The target is a gene transfer agent (GTA)-like protein from Methylobacteriaceae.

Target sequence: MRTDTSRTAHYAEFAGRRRKFELRLGEIGELERRCGAGIGAIMLRLANHTFYGADVRETVRLGLIGGGEDLAGAEALMRYTVDGFPLSTHLQLAADILSAAVAGVEPEGNGETEGRSDAPATSPSGTAPGA

Starting binder: SSLEEALRILEEEVKKEEEKARKRGEDVKIKIKALMEVEGNVLAIPKSNSGRFMFLTLDKDGIKWANLNQ

In silico complex, binder last:
Amino acid sequence: MRTDTSRTAHYAEFAGRRRKFELRLGEIGELERRCGAGIGAIMLRLANHTFYGADVRETVRLGLIGGGEDLAGAEALMRYTVDGFPLSTHLQLAADILSAAVAGVEPEGNGETEGRSDAPATSPSGTAPGA
Amino acid sequence: SSLEEALRILEEEVKKEEEKARKRGEDVKIKIKALMEVEGNVLAIPKSNSGRFMFLTLDKDGIKWANLNQ
Repeated sequence: MRTDTSRTAHYAEFAGRRRKFELRLGEIGELERRCGAGIGAIMLRLANHTFYGADVRETVRLGLIGGGEDLAGAEALMRYTVDGFPLSTHLQLAADILSAAVAGVEPEGNGETEGRSDAPATSPSGTAPGA
Repeated sequence: SSLEEALRILEEEVKKEEEKARKRGEDVKIKIKALMEVEGNVLAIPKSNSGRFMFLTLDKDGIKWANLNQ
């Protein structure tokens, strides 16, 4: 495997090991389908403490898949570490994964901080989600 | 109003938060990395050297720092 130079990966301790979480476009699409909402709306639900269980669980699960876990491994990790435990335990992790996916992160060992825009990135206005 | 006006408002709030941290003796630097409109709210993603901020929102009722847990 190549050295990871991703701009959207988040690394955190999870289930006893430091693990990679990453939502690329494919994982984002699946997350949105499973949660029934766009990624911005999912983030807003987390911000307002009105989240559904899937908002947390699927963010972590799909982050593991995007980070290199296979389907069965990611599901097993959910069963042993998330299912049956308070969702509040994983709220920060879910938020960090989503933030990395949307706003990006500085890659480790990649020091391209010069020339960065002072203005934040603005996305096109999200329209109301479908029903 | 516009995302540009929302950004100005939220950047002012970020400066206030940095000043509060400085008065506690902390050198916290916060930059808004992304900003979007979601369901009539502006949601911003701050980046900080402290790592404890998740989201910052603005709606007609004001500004909220969304810290999921302390």

All structures and binding effects here are model predictions, not experimental findings.

## Round 1: V38A

Applied to the starting design, our first reference, V38A is predicted to strongly disfavor binding. Val38, on the binder's first strand, rests against the target's helical residues Gly40, Ala41 and Leu44. With alanine, no reliable complex emerges. Glycine and alanine offer little bulk, so valine's two methyl groups probably fill space that would otherwise stay empty.

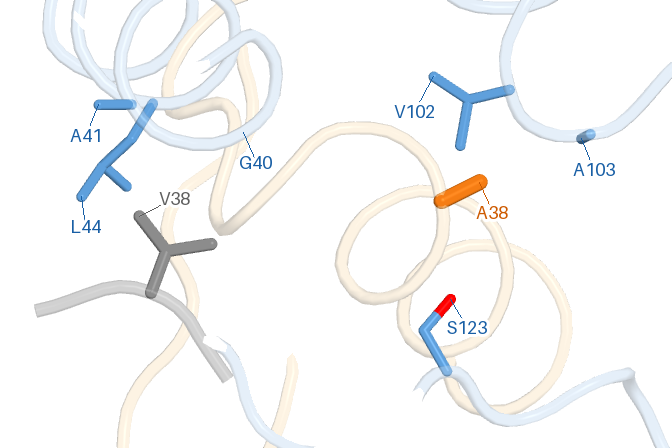
V38A on the reference pose near target Gly40, Ala41 and Leu44, with the old side chain gray, the new one orange and target residues blue. In every panel, a dashed line is a polar contact in that particular model; only those that persist from model to model count as bonds in the text.

## Round 2: E39Y

Versus the reference, E39Y is predicted to bind far worse. Glu39, in the loop after the first strand, leans on target Leu44. Tyrosine might seem a natural partner for leucine, but the variant finds no convincing placement. The loop may need glutamate's flexibility or charge.

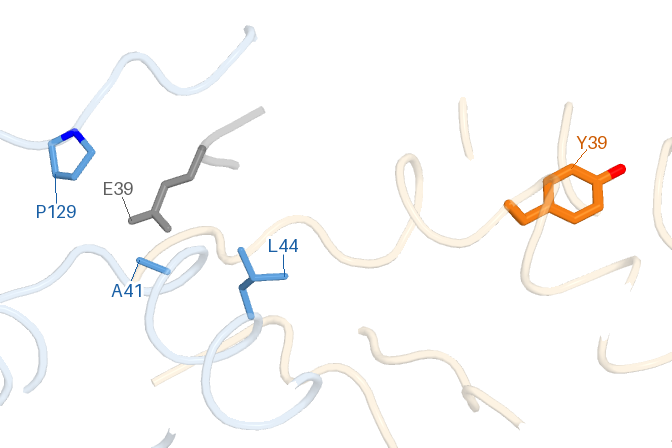
E39Y overlaid on the reference pose, beside target Ala41 and Leu44.

## Round 3: N69L

With N69L, the binder is expected to bind about as before. Asn69, near the binder's C-terminus, only grazes target Gln92. Leucine settles against target His49 and Leu91, and the pose shifts. The added hydrophobic contact brings no clear predicted gain, so Asn69 stays.

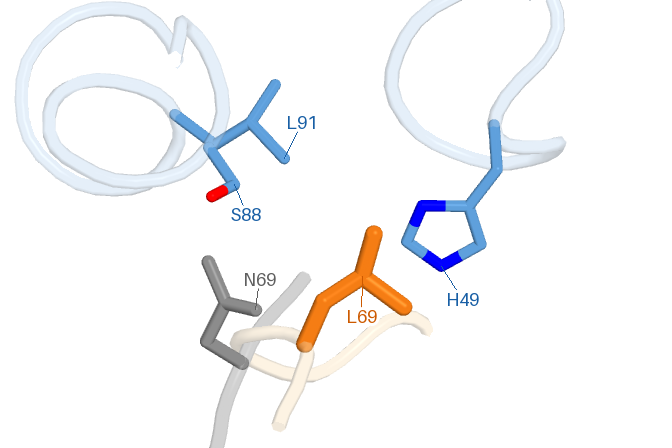
N69L with target His49, Ser88 and Leu91.

## Round 4: N41Q and L43M

The modelled interface with N41Q and L43M is likely worse than the reference's. Both second-strand positions keep their target partners: Leu44 for residue 41, Met43 and Leu44 for residue 43. The binder shifts, however. Its Lys33 gains a hydrogen bond to target Ser99 and its Met54 reaches Leu91, while its Ala34 leaves Ala103. The longer side chains may disturb a close fit, though neither can be singled out.

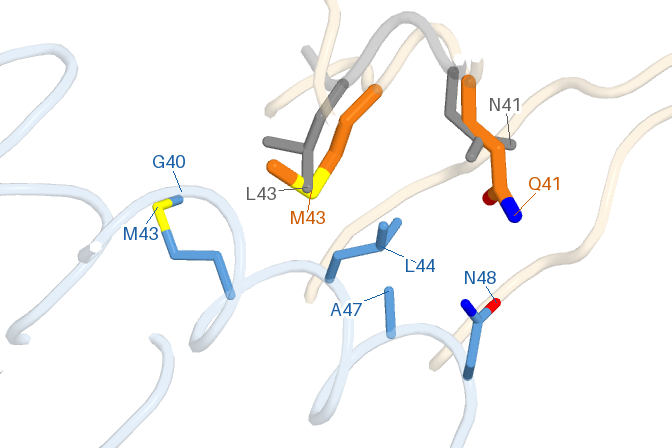
N41Q and L43M facing target Met43, Leu44 and Ala47.

## Round 5: E39V

For the E39V variant, computed binding is much weaker than the reference's. Glu39's contact with target Leu44 gives way to an unresolved binding mode. A small hydrophobic residue thus fares like the large aromatic one, suggesting that size alone is not the issue and that this loop prefers a flexible, polar side chain.

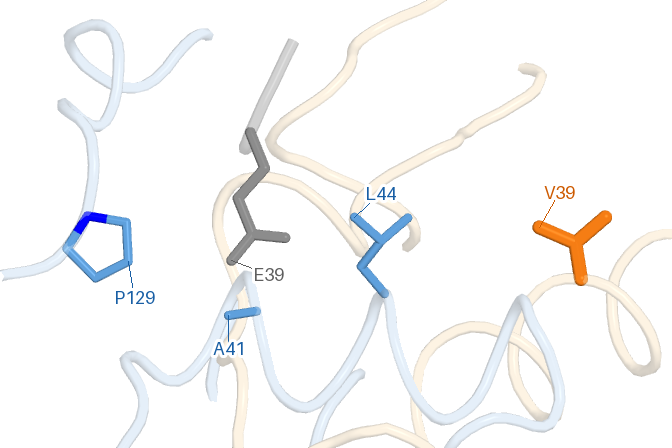
E39V overlaid on the reference pose, near target Ala41 and Leu44.

## Round 6: M36T

Applied to the reference, M36T is expected to disfavor binding. Met36, on the first strand, brushes target Gly40, Val102 and Ser123, whereas threonine holds no steady contact. Even that light touch seems useful, and a short, polar side chain probably cannot reach far enough to supply it.

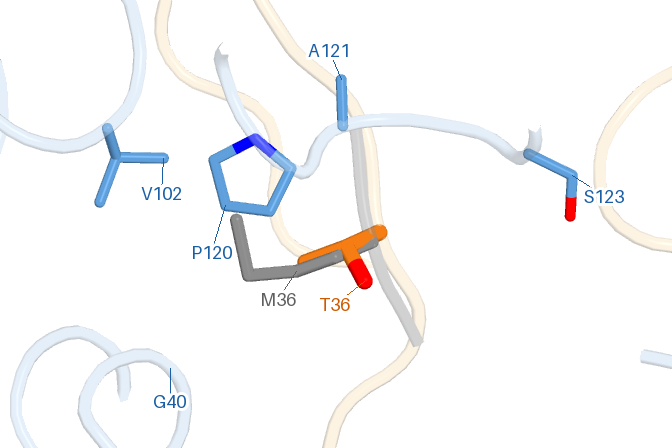
M36T with target Gly40, Val102 and Ser123.

## Round 7: T57V and K64R

Versus the reference, the T57V and K64R pair is predicted to bind better. On the third strand, Thr57 skims target Leu44 and Ala47; valine, with a methyl replacing the hydroxyl, packs against Leu44. On the fourth, Lys64 skims target Ala47 and Asn48; arginine's guanidinium hydrogen-bonds to Asn48. Both changes make chemical sense, but their contributions cannot be separated. Both enter the new reference.

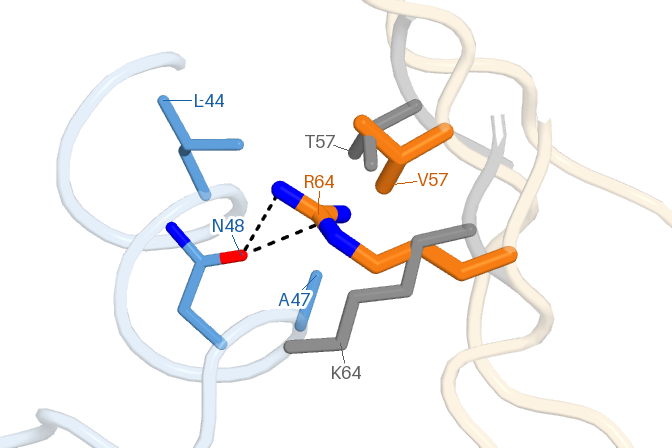
T57V and K64R against target Leu44, Ala47 and Asn48.

## Round 8: K33R and E37D

With K33R and E37D, the binder is predicted to bind far less avidly. On the first strand, Lys33 pairs backbone to backbone with target Ala121 and hydrogen-bonds to the Gly104 backbone, while Glu37 hydrogen-bonds to target Thr127. The variant has no dependable pose. Both charges are preserved, so reach or shape may matter at one or both positions.

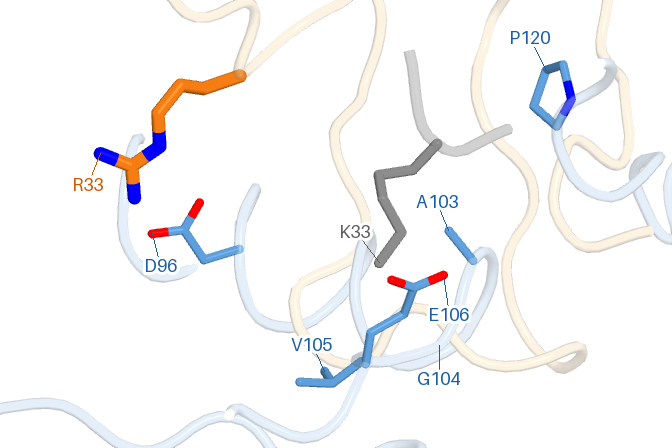
K33R overlaid on the reference pose, near target Gly104, Glu106 and Pro120.

## Round 9: M36R and L43F

The predicted interface with M36R and L43F is likely much worse than the reference's. Binder Met36 now lies against target Met43 and Val102, and binder Leu43 against Met43 and Leu44. Once both are mutated, the complex cannot be modelled with confidence. A charge on this hydrophobic patch could be responsible, as could crowding by the ring.

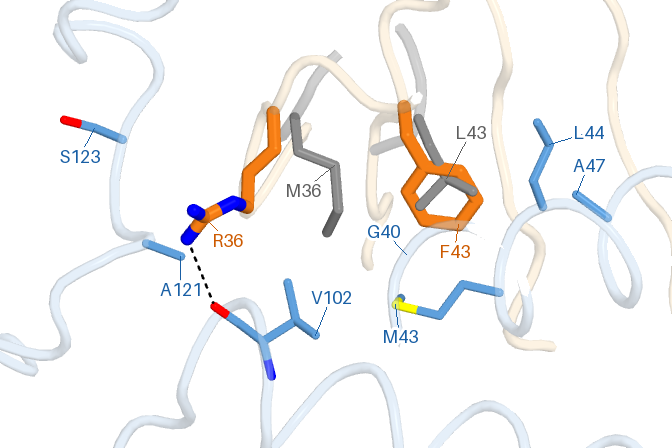
M36R and L43F with target Met43, Leu44 and Val102.

## Round 10: L43I and F53D

For the variant carrying L43I and F53D, computed binding is far weaker than the reference's. Ile43 keeps leucine's contacts with target Met43 and Leu44. Loop residue Phe53 hardly meets target Gln92, whereas Asp53 makes a backbone hydrogen bond to it. Meanwhile, binder Met54 loses target Ala95 and binder Leu68 loses Gln92. That lost packing may outweigh the new bond, but either mutation could be the cause.

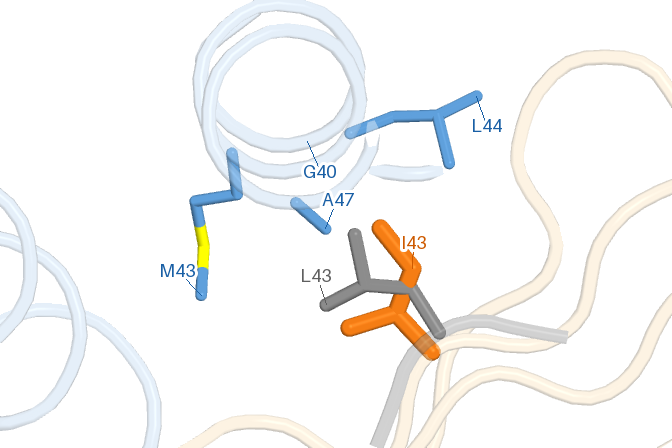
L43I beside target Met43, Leu44 and Ala47.

## Round 11: A66M

Applied to the reference, A66M is predicted to disfavor binding. Ala66, in the binder's final loop, sits on target Ala47. Methionine keeps that contact and adds target Leu46, while binder Lys31 gains a salt bridge to target Asp118. These gains do not explain the result; perhaps the larger side chain fits only with strain.

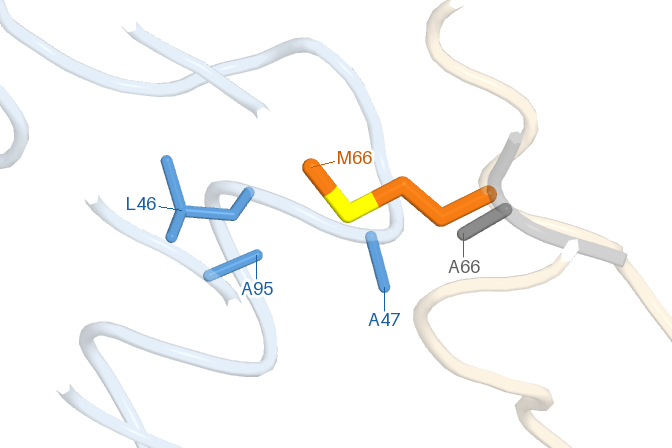
A66M with target Leu46, Ala47 and Ala95.

## Round 12: L7M and F55V

Versus the reference, the L7M and F55V pair is expected to bind far worse. In the binder's helix, Met7 touches target Pro120 as leucine does. Loop residue Phe55 spans target Met43, Leu46, Ala47 and Ala95, but valine retains only Ala47. The pose shifts, and binder Met36, Glu39 and Leu68 lose target Met43, Leu44 and Gln92, respectively. Removing a ring that bridges two target helices is the likelier cause, although it is not tested alone.

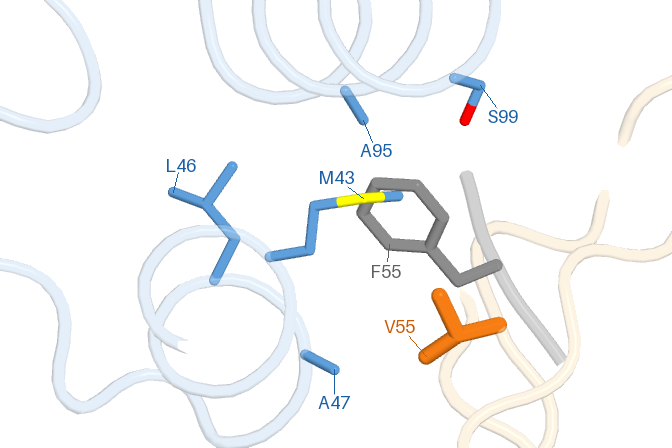
F55V among target Met43, Leu46, Ala47 and Ala95.

## Round 13: L35I and M54L

With L35I and M54L, the binder is predicted to bind less avidly. In this reference, first-strand Leu35 forms a backbone hydrogen bond with target Ser123; isoleucine merely brushes Ser123 and Pro120. In the loop, Leu54 keeps methionine's contact with target Ala95 but trades Leu46 for Gln92. Binder Met36 also loses target Met43. Looser backbone pairing and poorer hydrophobic packing are both plausible explanations.

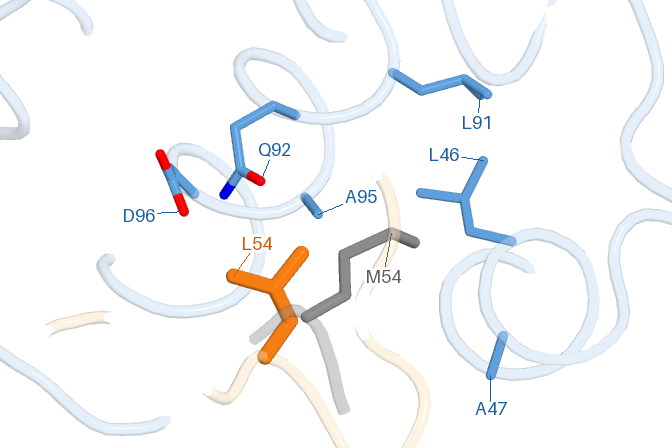
M54L near target Leu46, Gln92 and Ala95.

## Round 14: F53A

The modelled interface with F53A is likely better than the reference's. Where phenylalanine only grazes target Gln92, alanine makes backbone hydrogen bonds to Gln92 and Asp96 and nestles against Ala95 and Asp96. Binder Leu68 gains target Ala95, although binder Met36, Leu43 and Met54 lose Met43, Leu44 and Ala95, respectively.

A small, neutral residue probably lets the loop approach the helix. The earlier Asp53 would bring a negative charge near target Asp96, though it was tested only alongside L43I. F53A joins the reference.

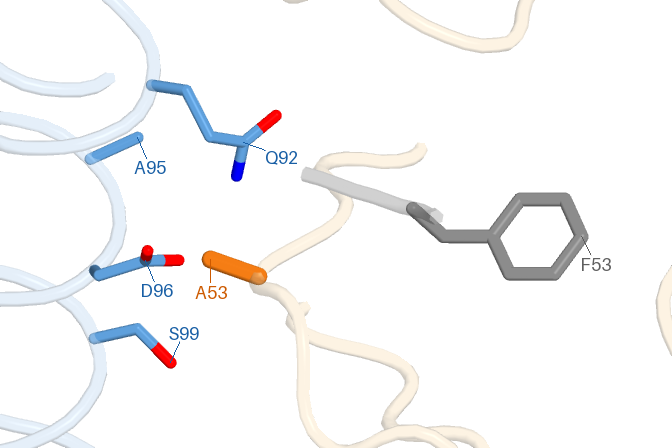
F53A beside target Gln92, Ala95 and Asp96, with the previous binder overlaid on the new pose.

## Round 15: E39V and A66M

For the variant combining E39V and A66M, computed binding is much weaker than the reference's. Binder Glu39 now only skims target Ala41 and Leu44, and Ala66 still rests on Ala47. The variant finds no reliable pose, echoing E39V alone, and A66M was also unfavorable by itself. So light a contact hardly explains Glu39's importance, which may lie in supporting the binder's own loop.

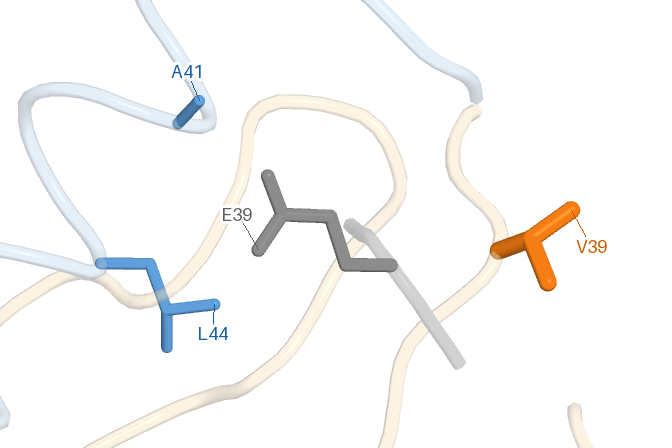
E39V overlaid on the reference pose, next to target Ala41 and Leu44.

## Round 16: N67D

Applied to the reference, N67D is predicted to be roughly binding-neutral. Both residues make a backbone hydrogen bond to target His49 from the binder's final loop. A main-chain contact is presumably indifferent to swapping an amide for a carboxylate. Asn67 stays.

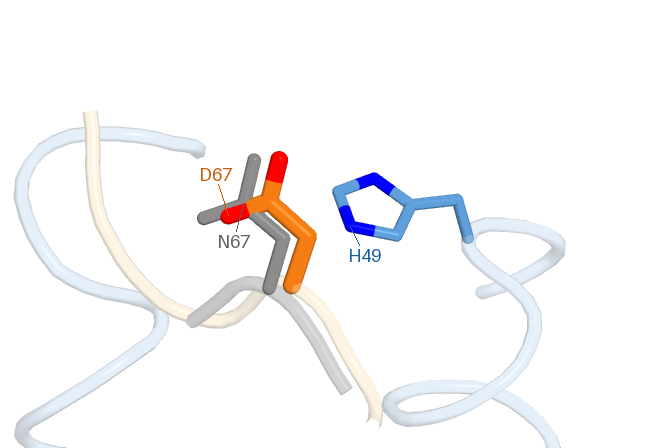
N67D next to target His49.

## Round 17: K47R

Versus the reference, K47R is predicted to bind better. Second-strand Lys47 forms a salt bridge with target Glu106 in the starting design, but by now only grazes Val105. Arginine hydrogen-bonds to target Ser99 and the Gly104 backbone, and binder Met36 regains target Met43. The guanidinium, with several donors, seems well suited to the end of this target helix. K47R is kept.

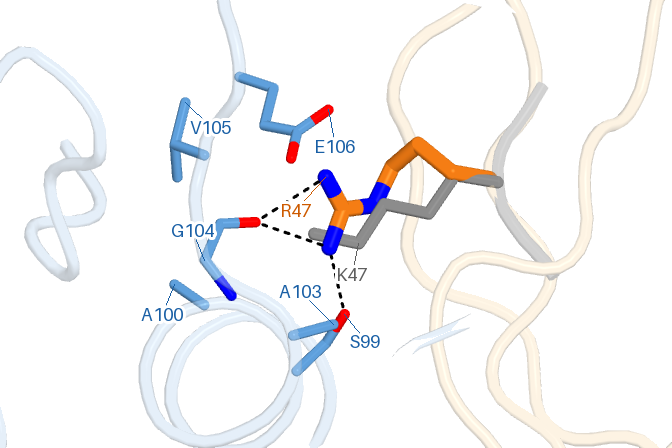
K47R with target Ser99, Gly104, Val105 and Glu106.

## What the target wants

The best design carries K47R, F53A, T57V and K64R. It is predicted to bind far better than the starting design, with a confidently modelled interface.

Final binder: SSLEEALRILEEEVKKEEEKARKRGEDVKIKIKALMEVEGNVLAIPRSNSGRAMFLVLDKDGIRWANLNQ

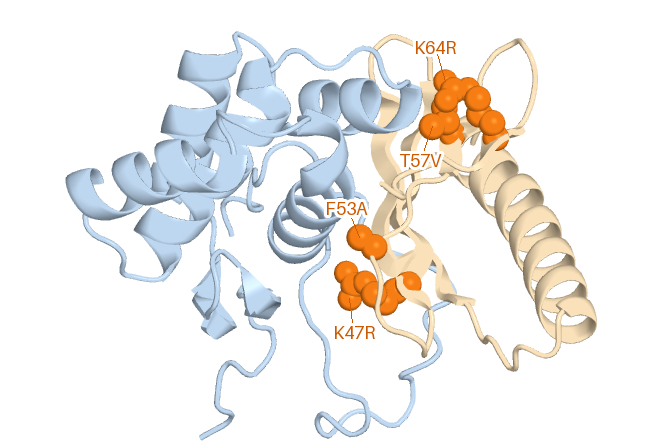
The final complex, with the target pale blue, the binder pale orange and the mutated side chains as orange spheres.

The predictions favor closely fitted hydrophobic side chains over the target's two helices. Binder Met36, Val38, Leu43 and Val57 cover the patch around target Gly40, Met43 and Leu44. Ile45 and the ring of Phe55 bridge to the helix bearing Ala95, Ser99 and Val102, and Leu68 adds packing on Leu91 and Ala95. Alongside, the backbones of binder Lys33 and Leu35 pair with target Ala121, while Leu7 and Ile32 cover Pro120.

At the edges, they favor arginine at binder position 47 for target Ser99 and Gly104 and, with Val57, at position 64 for Asn48. Alanine suits positions 53 and 66, and glutamate remains preferred at 39. Positions 67 and 69 tolerate the changes tried.

The predictions argue against shortening binder Val38 or Met36, putting tyrosine or valine at 39, or placing methionine at 66. Changes to Lys33, Leu35, Glu37, Asn41, Leu43, Met54 and Phe55 also warrant caution, though that evidence comes only from paired mutations.